# Designing a minibinder for a Bro-N domain-containing protein

The target is a Bro-N domain-containing protein.

Target sequence: MDKELILNLQNRFNDISNVLEDSDVEFWYGRDLQKILGYDRWENFSNVIEKAKKACQNSKIELSDHFRDVTKMVKLGSGAVREIVDIILTRYACYLITRSHRPPMGMHTRTTTAI

Starting binder: GLSLEEEVEAAMKAIKKGDFSALDEIAESENPTKRQVKLMAKILKKVVKTGNESLEVRAILAMDLMIENNPDKKEELFEYLEQ

Computed backbone of the complex, before any changes:
């Protein structure tokens, strides 16, 4: 029962993935991940993405393998079309983003930093 | 030393504040111990019962990373998840 619940949740996350044209490479849109993590404003979520990019760099993993800035066109309620920014992400990038997602409230915490 | 149950409760208290370090350490480990794999399974079971989607996704991604780093531990993890 618990295993089946866990696998069902994993499948729900996989269901919002996309596949690059003419490949089997999975990716996720940052805007979709933003919704899952409960960020109302892209700017606040973008700060989390930047922390994830830094974590990727600190691990000496190529950013371009996991994060790719894109733009897309959306239709507003007025009927106007506007260009917005997005990002496509690997599963590892999603992990790093969710790892950076909830910094401790009110600080500062350096509890994991070695002296 | 903490007992396994005490470690699970400490991890859950931290997770509810957004601190997933207990799962992240296991996920990023090379060749985690049987105790660490069992700890991850017990934490996952408690996290998915919270009904909090962001906590659930965060934990599932840590699980996926552990399996990716240690494919030989997948069967062991799933066995603990069934207990």
């Amino acid at each position: 029962m618990d295993k089946e619940l866990i696998l069902n949740l994993q499948n729900r996350f996989n269901d919002i993935s996309n596949v690059l044209e003419d490949s089997d490479v999975e990716f996720w849109y940052g805007r979709d991940l933003q919704k899952i993590l409960g960020y109302d404003r892209w700017e606040n979520f973008s700060n989390v993405i930047e922390k994830a990019k830094k974590a990727c760099q600190n691990s000496k993993i190529e950013l371009s393998d996991h994060f790719r800035d894109v733009t897309k066109m959306v239709k507003l309620g007025s009927g106007a079309v506007r260009e917005i920014v997005d990002i496509i992400l690997t599963r590892y990038a999603c992990y790093l983003i969710t790892r950076s997602h909830r910094p401790p409230m009110g600080m500062h915490t350096r509890t994991t930093t070695a002296i | 030393g903490l007992s396994l149950e005490e470690e699970v409760e400490a991890a859950m208290k931290a997770i509810k504040k957004g601190d997933f370090s207990a799962l992240d350490e296991i996920a990023e480990s090379e060749n985690p111990t049987k105790r660490q794999v069992k700890l991850m399974a017990k934490i996952l079971k408690k996290v998915v019962k919270t009904g909090n989607e962001s906590l659930e996704v965060r934990a599932i991604l840590a699980m996926d990373l552990m399996i990716e780093n240690n494919p030989d531990k997948k069967e062991e993890l799933f066995e603990y998840l069934e207990q």

All structures and binding effects described here come from computation rather than experiment.

1. Q: What does L65K, in the binder's helix 4, do? A: It is expected to hurt affinity badly. Lysine lies against the target's Y92 and Y95 just as leucine does, but it probably pays for bringing a charge onto that aromatic surface. Binder D24 also loses its hydrogen bond to Y95. The starting binder remains the working design.

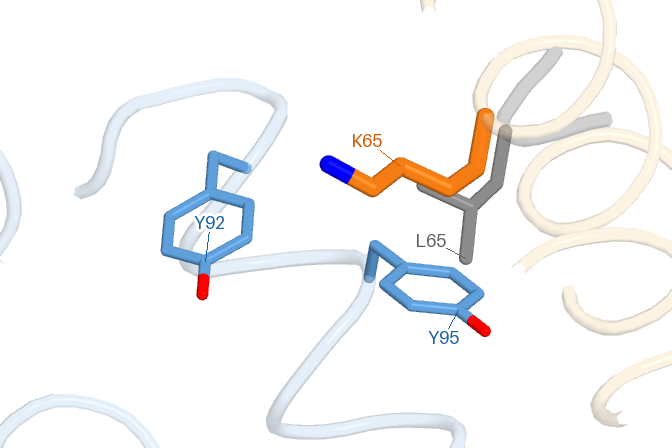
L65K beside target Y92 and Y95, with the old side chain in gray, the new one in orange and target residues in blue. In every panel, a dashed line is a polar contact in that particular model; the description keeps to bonds found in a majority of the models.

2. Q: How does F78E in helix 5 fare? A: This replacement is expected to reduce affinity and is dropped. Phenylalanine touches both K3 and L7 of the target. Glutamate forms a salt bridge with K3 but lets go of L7, suggesting that the nonpolar contact is worth more than the new charge pair.

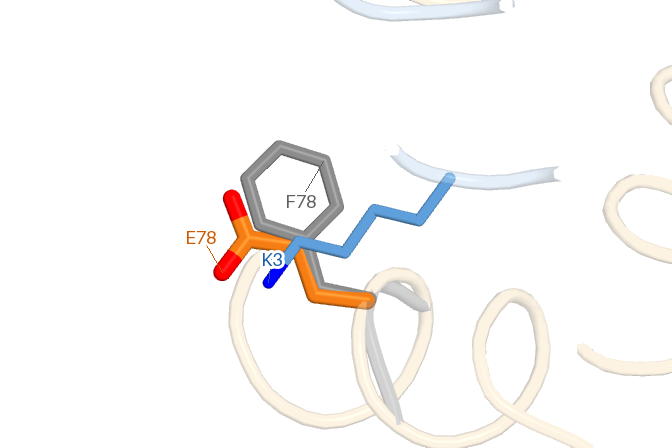
F78E near target K3, with the old binder laid onto the new pose.

3. Q: What about E56I in helix 4? A: A steep drop in affinity is expected, so glutamate stays. It rests against target L9, which might seem a natural partner for isoleucine. Yet this candidate cannot be placed reliably on the target, leaving no trustworthy contacts to explain the loss.

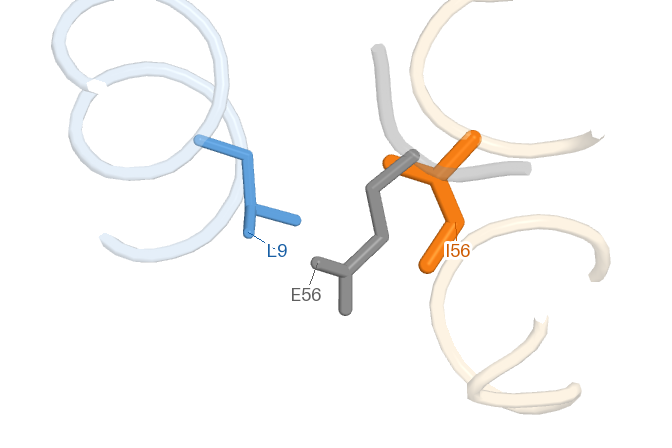
E56I beside target L9.

4. Q: What follows from E82M, near the end of helix 5? A: It is expected to reduce affinity sharply and is not kept. Glutamate lies along target K3 and forms a salt bridge with it. Methionine preserves only the packing, so the charge pair appears to be what counts here.

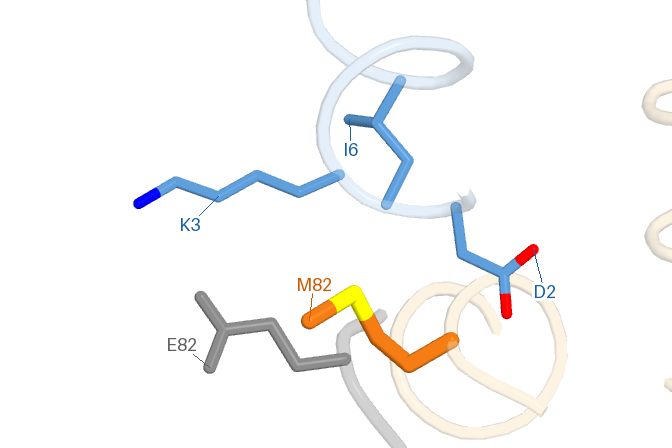
E82M with target D2, K3 and I6.

5. Q: How does S21M/K45R, in helices 2 and 3, compare? A: The pair is expected to enhance affinity and joins the working design. Position 21 has no lasting target contact before or after. At 45, arginine keeps lysine's contact with target D2 and adds a salt bridge, its guanidinium group being well suited to a carboxylate. That could explain the gain, though neither replacement is tested alone.

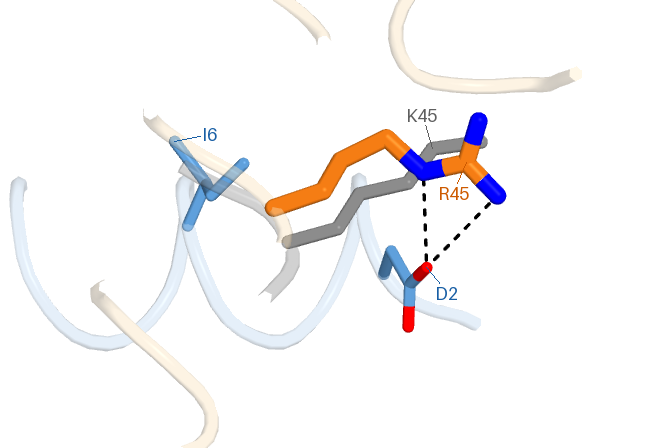
K45R with target D2 and I6.

6. Q: And K49N, one turn further along helix 3? A: This is expected to hurt binding, and lysine stays. Its salt bridge with target D2 becomes a hydrogen bond from neutral asparagine. The aspartate seems to prefer a positively charged partner.

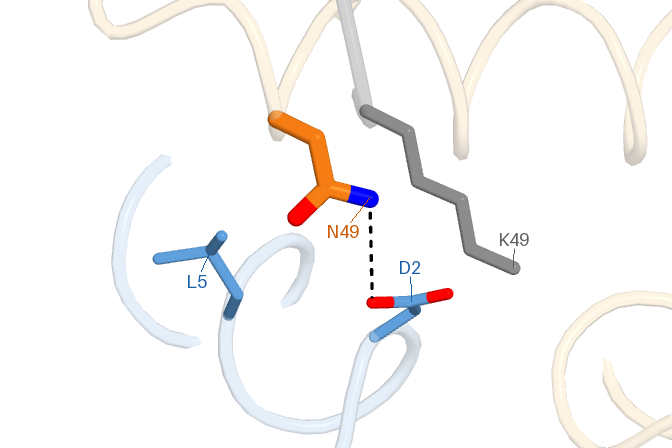
K49N with target D2 and L5.

7. Q: What happens with L65I? A: Predicted affinity is essentially unchanged, so the working design keeps leucine. Isoleucine meets the same target residues, Y92 and Y95. Set beside L65K, this suggests that nonpolar character matters more here than where the side chain branches.

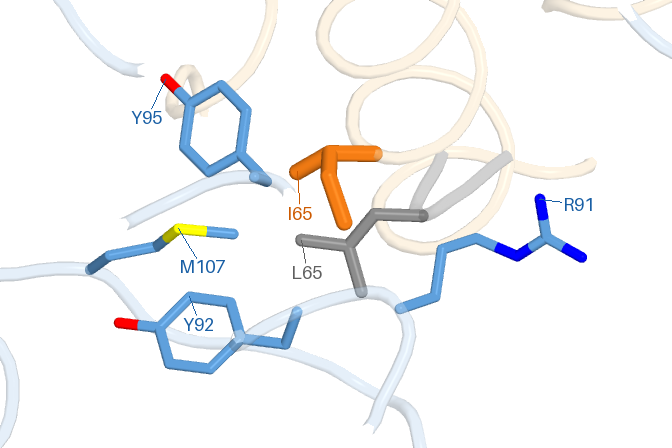
L65I among target R91, Y92, Y95 and M107.

8. Q: What comes of E56I/Y80L, in helices 4 and 5? A: Together they are expected to reduce affinity greatly, and both are discarded. Isoleucine touches target L9 as glutamate does, while neither residue at 80 holds a target contact. The contacts offer little explanation, although the result agrees with that of E56I alone.

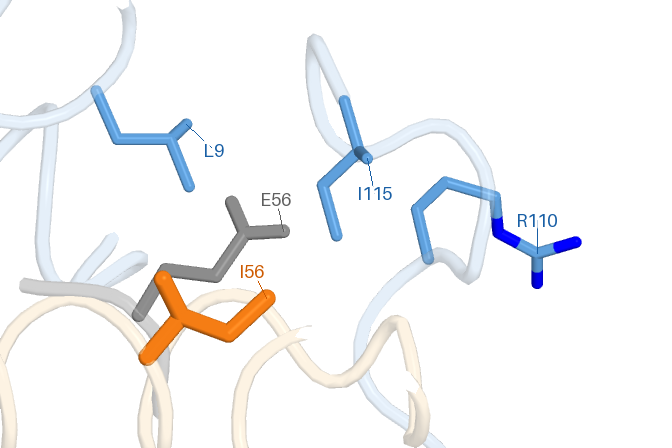
E56I with target L9, R110 and I115.

9. Q: How does V48L in helix 3 turn out? A: It is expected to hurt binding severely, so valine remains. Valine sits against target I6 and L9. Leucine also reaches L5, but the binder shifts and its K49 loses the salt bridge to target D2. The larger side chain may not fit without displacing the helix.

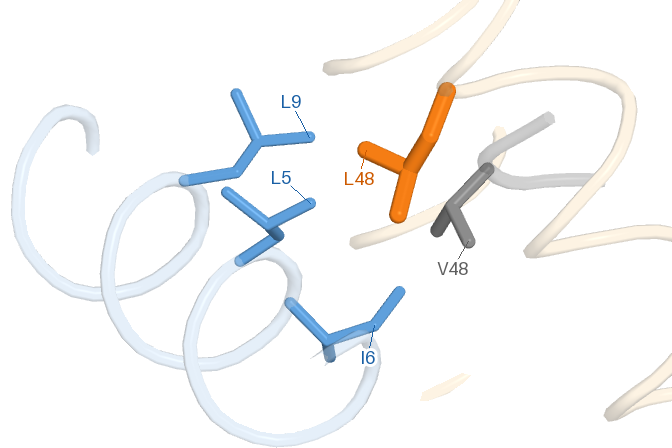
V48L beside target L5, I6 and L9.

10. Q: What is the effect of K16I/I60K, in helices 1 and 4? A: Affinity is expected to fall a long way, and neither is kept. Binder K16 has no stable target contact, whereas I60 nestles among target I6, L9 and Q10. Burying a lysine there is a plausible cause, but the candidate's binding arrangement is uncertain and the two effects cannot be separated.

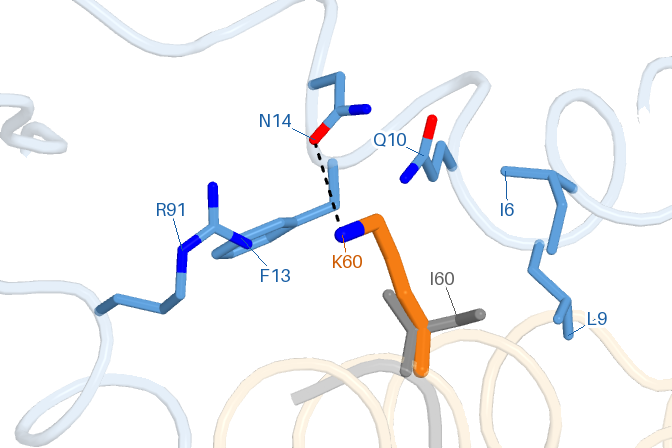
I60K among target I6, L9, Q10, F13, N14 and R91.

11. Q: Where does L44P/E82L, in helices 3 and 5, lead? A: This pair is expected to hurt affinity greatly and is set aside. Binder L44 only grazes target I6, but proline could disrupt its helix. Leucine at 82, like methionine earlier, cannot form the salt bridge to target K3. With no dependable model of the complex, either or both could be responsible.

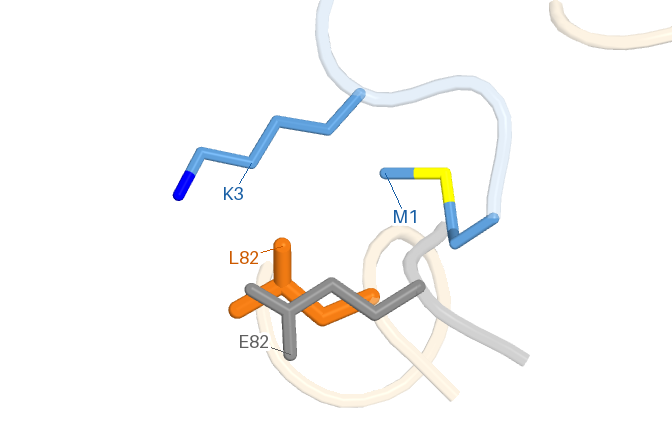
E82L near target M1 and K3.

12. Q: What does L65F do? A: It is expected to help binding and is carried forward. Phenylalanine retains the contacts with target Y92 and Y95 and adds M107, so a larger, aromatic side chain seems to suit this patch. The binder also shifts: its F20 and D24 gain hydrogen bonds to target S100, and its E28 forms a salt bridge with target R102. These may share in the gain.

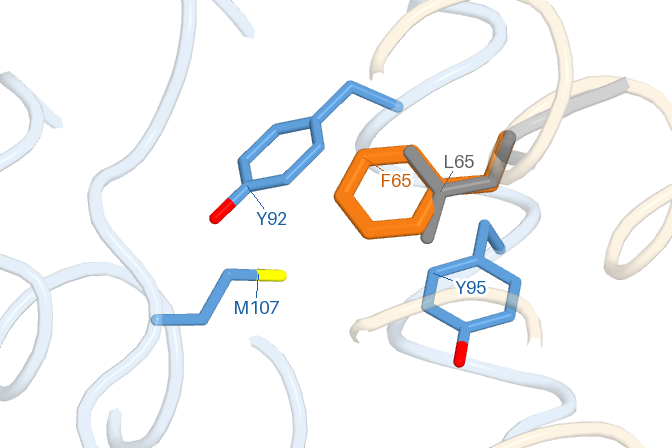
L65F with target Y92, Y95 and M107, with the old binder laid onto the new pose.

13. Q: How about L61F, one turn away in helix 4? A: Here phenylalanine is expected to reduce affinity sharply, so leucine stays. Leucine fits among target F13, C94, Y95 and T98, while the ring gives up C94 and Y95 and reaches L33. The binder moves and loses its hydrogen bonds to target S100, suggesting a pocket too snug for the ring.

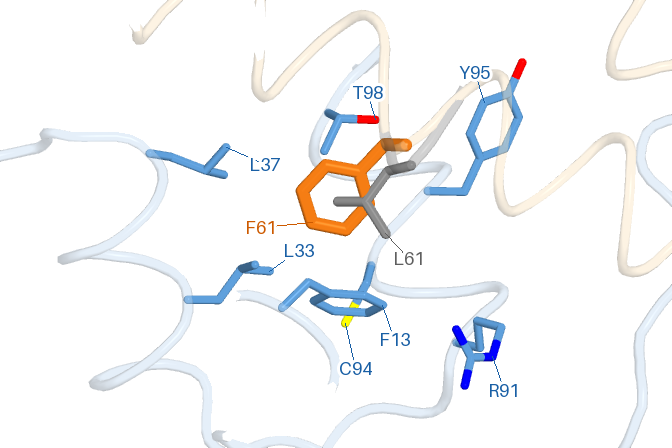
L61F among target F13, L33, L37, R91, C94, Y95 and T98.

14. Q: How does E56Y perform? A: A large loss of affinity is expected, and the candidate is dropped. Tyrosine still touches target L9, but binder F20 and D24 lose their hydrogen bonds to target S100. Both substitutes tried at 56 remove a negative charge, which may matter near target R12, though no salt bridge from E56 confirms this.

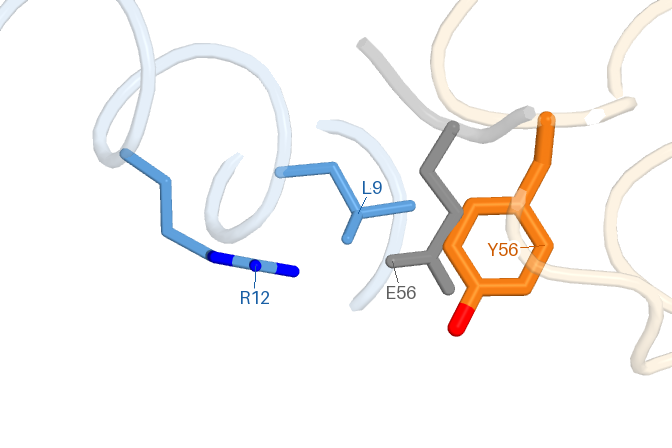
E56Y beside target L9 and R12.

15. Q: What about L81I in helix 5? A: This replacement is expected to enhance affinity and enters the working design. Both side chains contact target K3 and I6, so the contacts do not explain the gain. Isoleucine's shape may simply fit better.

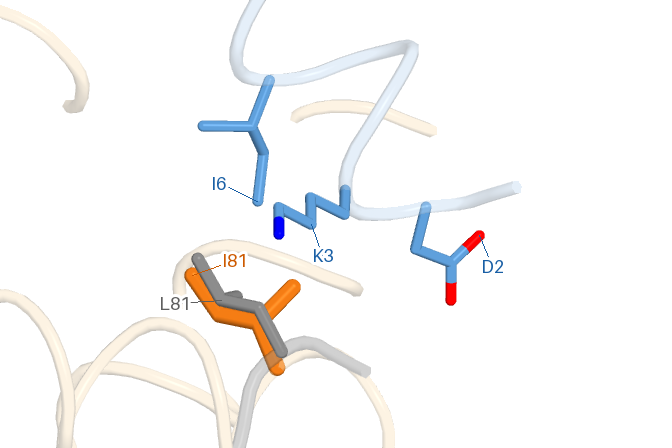
L81I with target D2, K3 and I6.

16. Q: What results from S54W in helix 4? A: It is expected to hurt binding badly and is not adopted. Serine touches target L37 and hydrogen bonds to its backbone. Tryptophan meets target P103 instead, and the shifted binder loses its hydrogen bonds to S100. The site seems to need a small polar group.

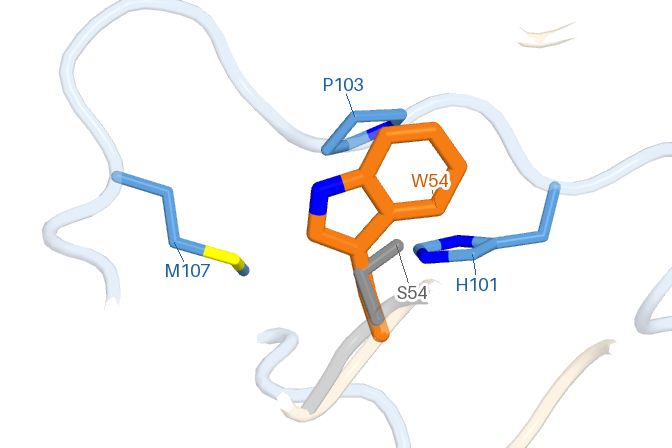
S54W with target H101, P103 and M107, with the old binder laid onto the new pose.

17. Q: How does F78E fare in the current working design? A: This time it is expected to reduce affinity greatly, and phenylalanine stays. Glutamate again gains a salt bridge to target K3 at the cost of the L7 contact. The same trade losing in two backgrounds strengthens the case for covering L7.

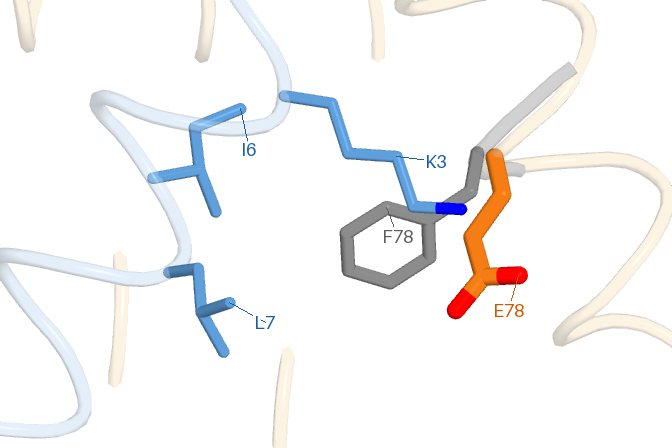
F78E with target K3, I6 and L7.

The best design carries S21M/K45R/L65F/L81I and is predicted to bind far better than the starting binder.

Final sequence: GLSLEEEVEAAMKAIKKGDFMALDEIAESENPTKRQVKLMAKILRKVVKTGNESLEVRAILAMDFMIENNPDKKEELFEYIEQ

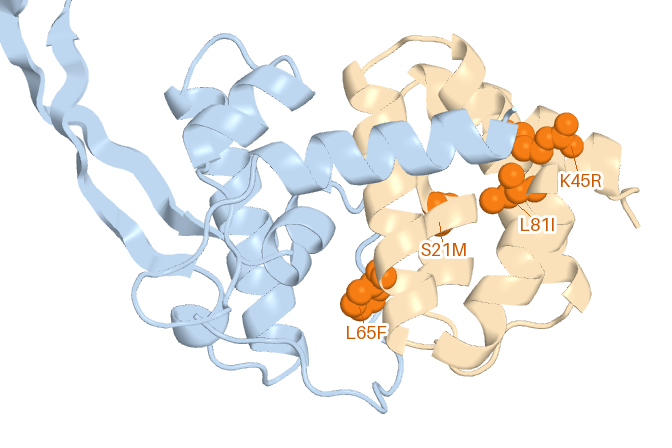
The final complex, with the target in pale blue, the binder in pale orange and side chains that differ from the start as orange spheres.

The predictions favor a closely fitted nonpolar core, centered on the binder's helix 4. Binder V48 and I60 cover target I6 and L9, V57 and L61 meet target F13, and F65 lies against target Y92 and Y95. On helix 5, F78 covers target L7 and I81 meets target K3 and I6. Extra bulk is favored at 65, but not at 48 or 61.

Around that core, they favor complementary charges: binder R45 and K49 for target D2, and binder E82 for target K3. They also favor a small hydrogen-bonding residue at 54 and, for less clear reasons, glutamate at 56. The modelled salt bridges from binder E28, E53 and D64 to target R99, R12 and R91, respectively, follow the same charge pattern, though no candidate tests them. The predictions argue against putting a charge at 65 or 78, and probably at 60, removing the charge at 49 or 82, or enlarging side chains that already fit closely.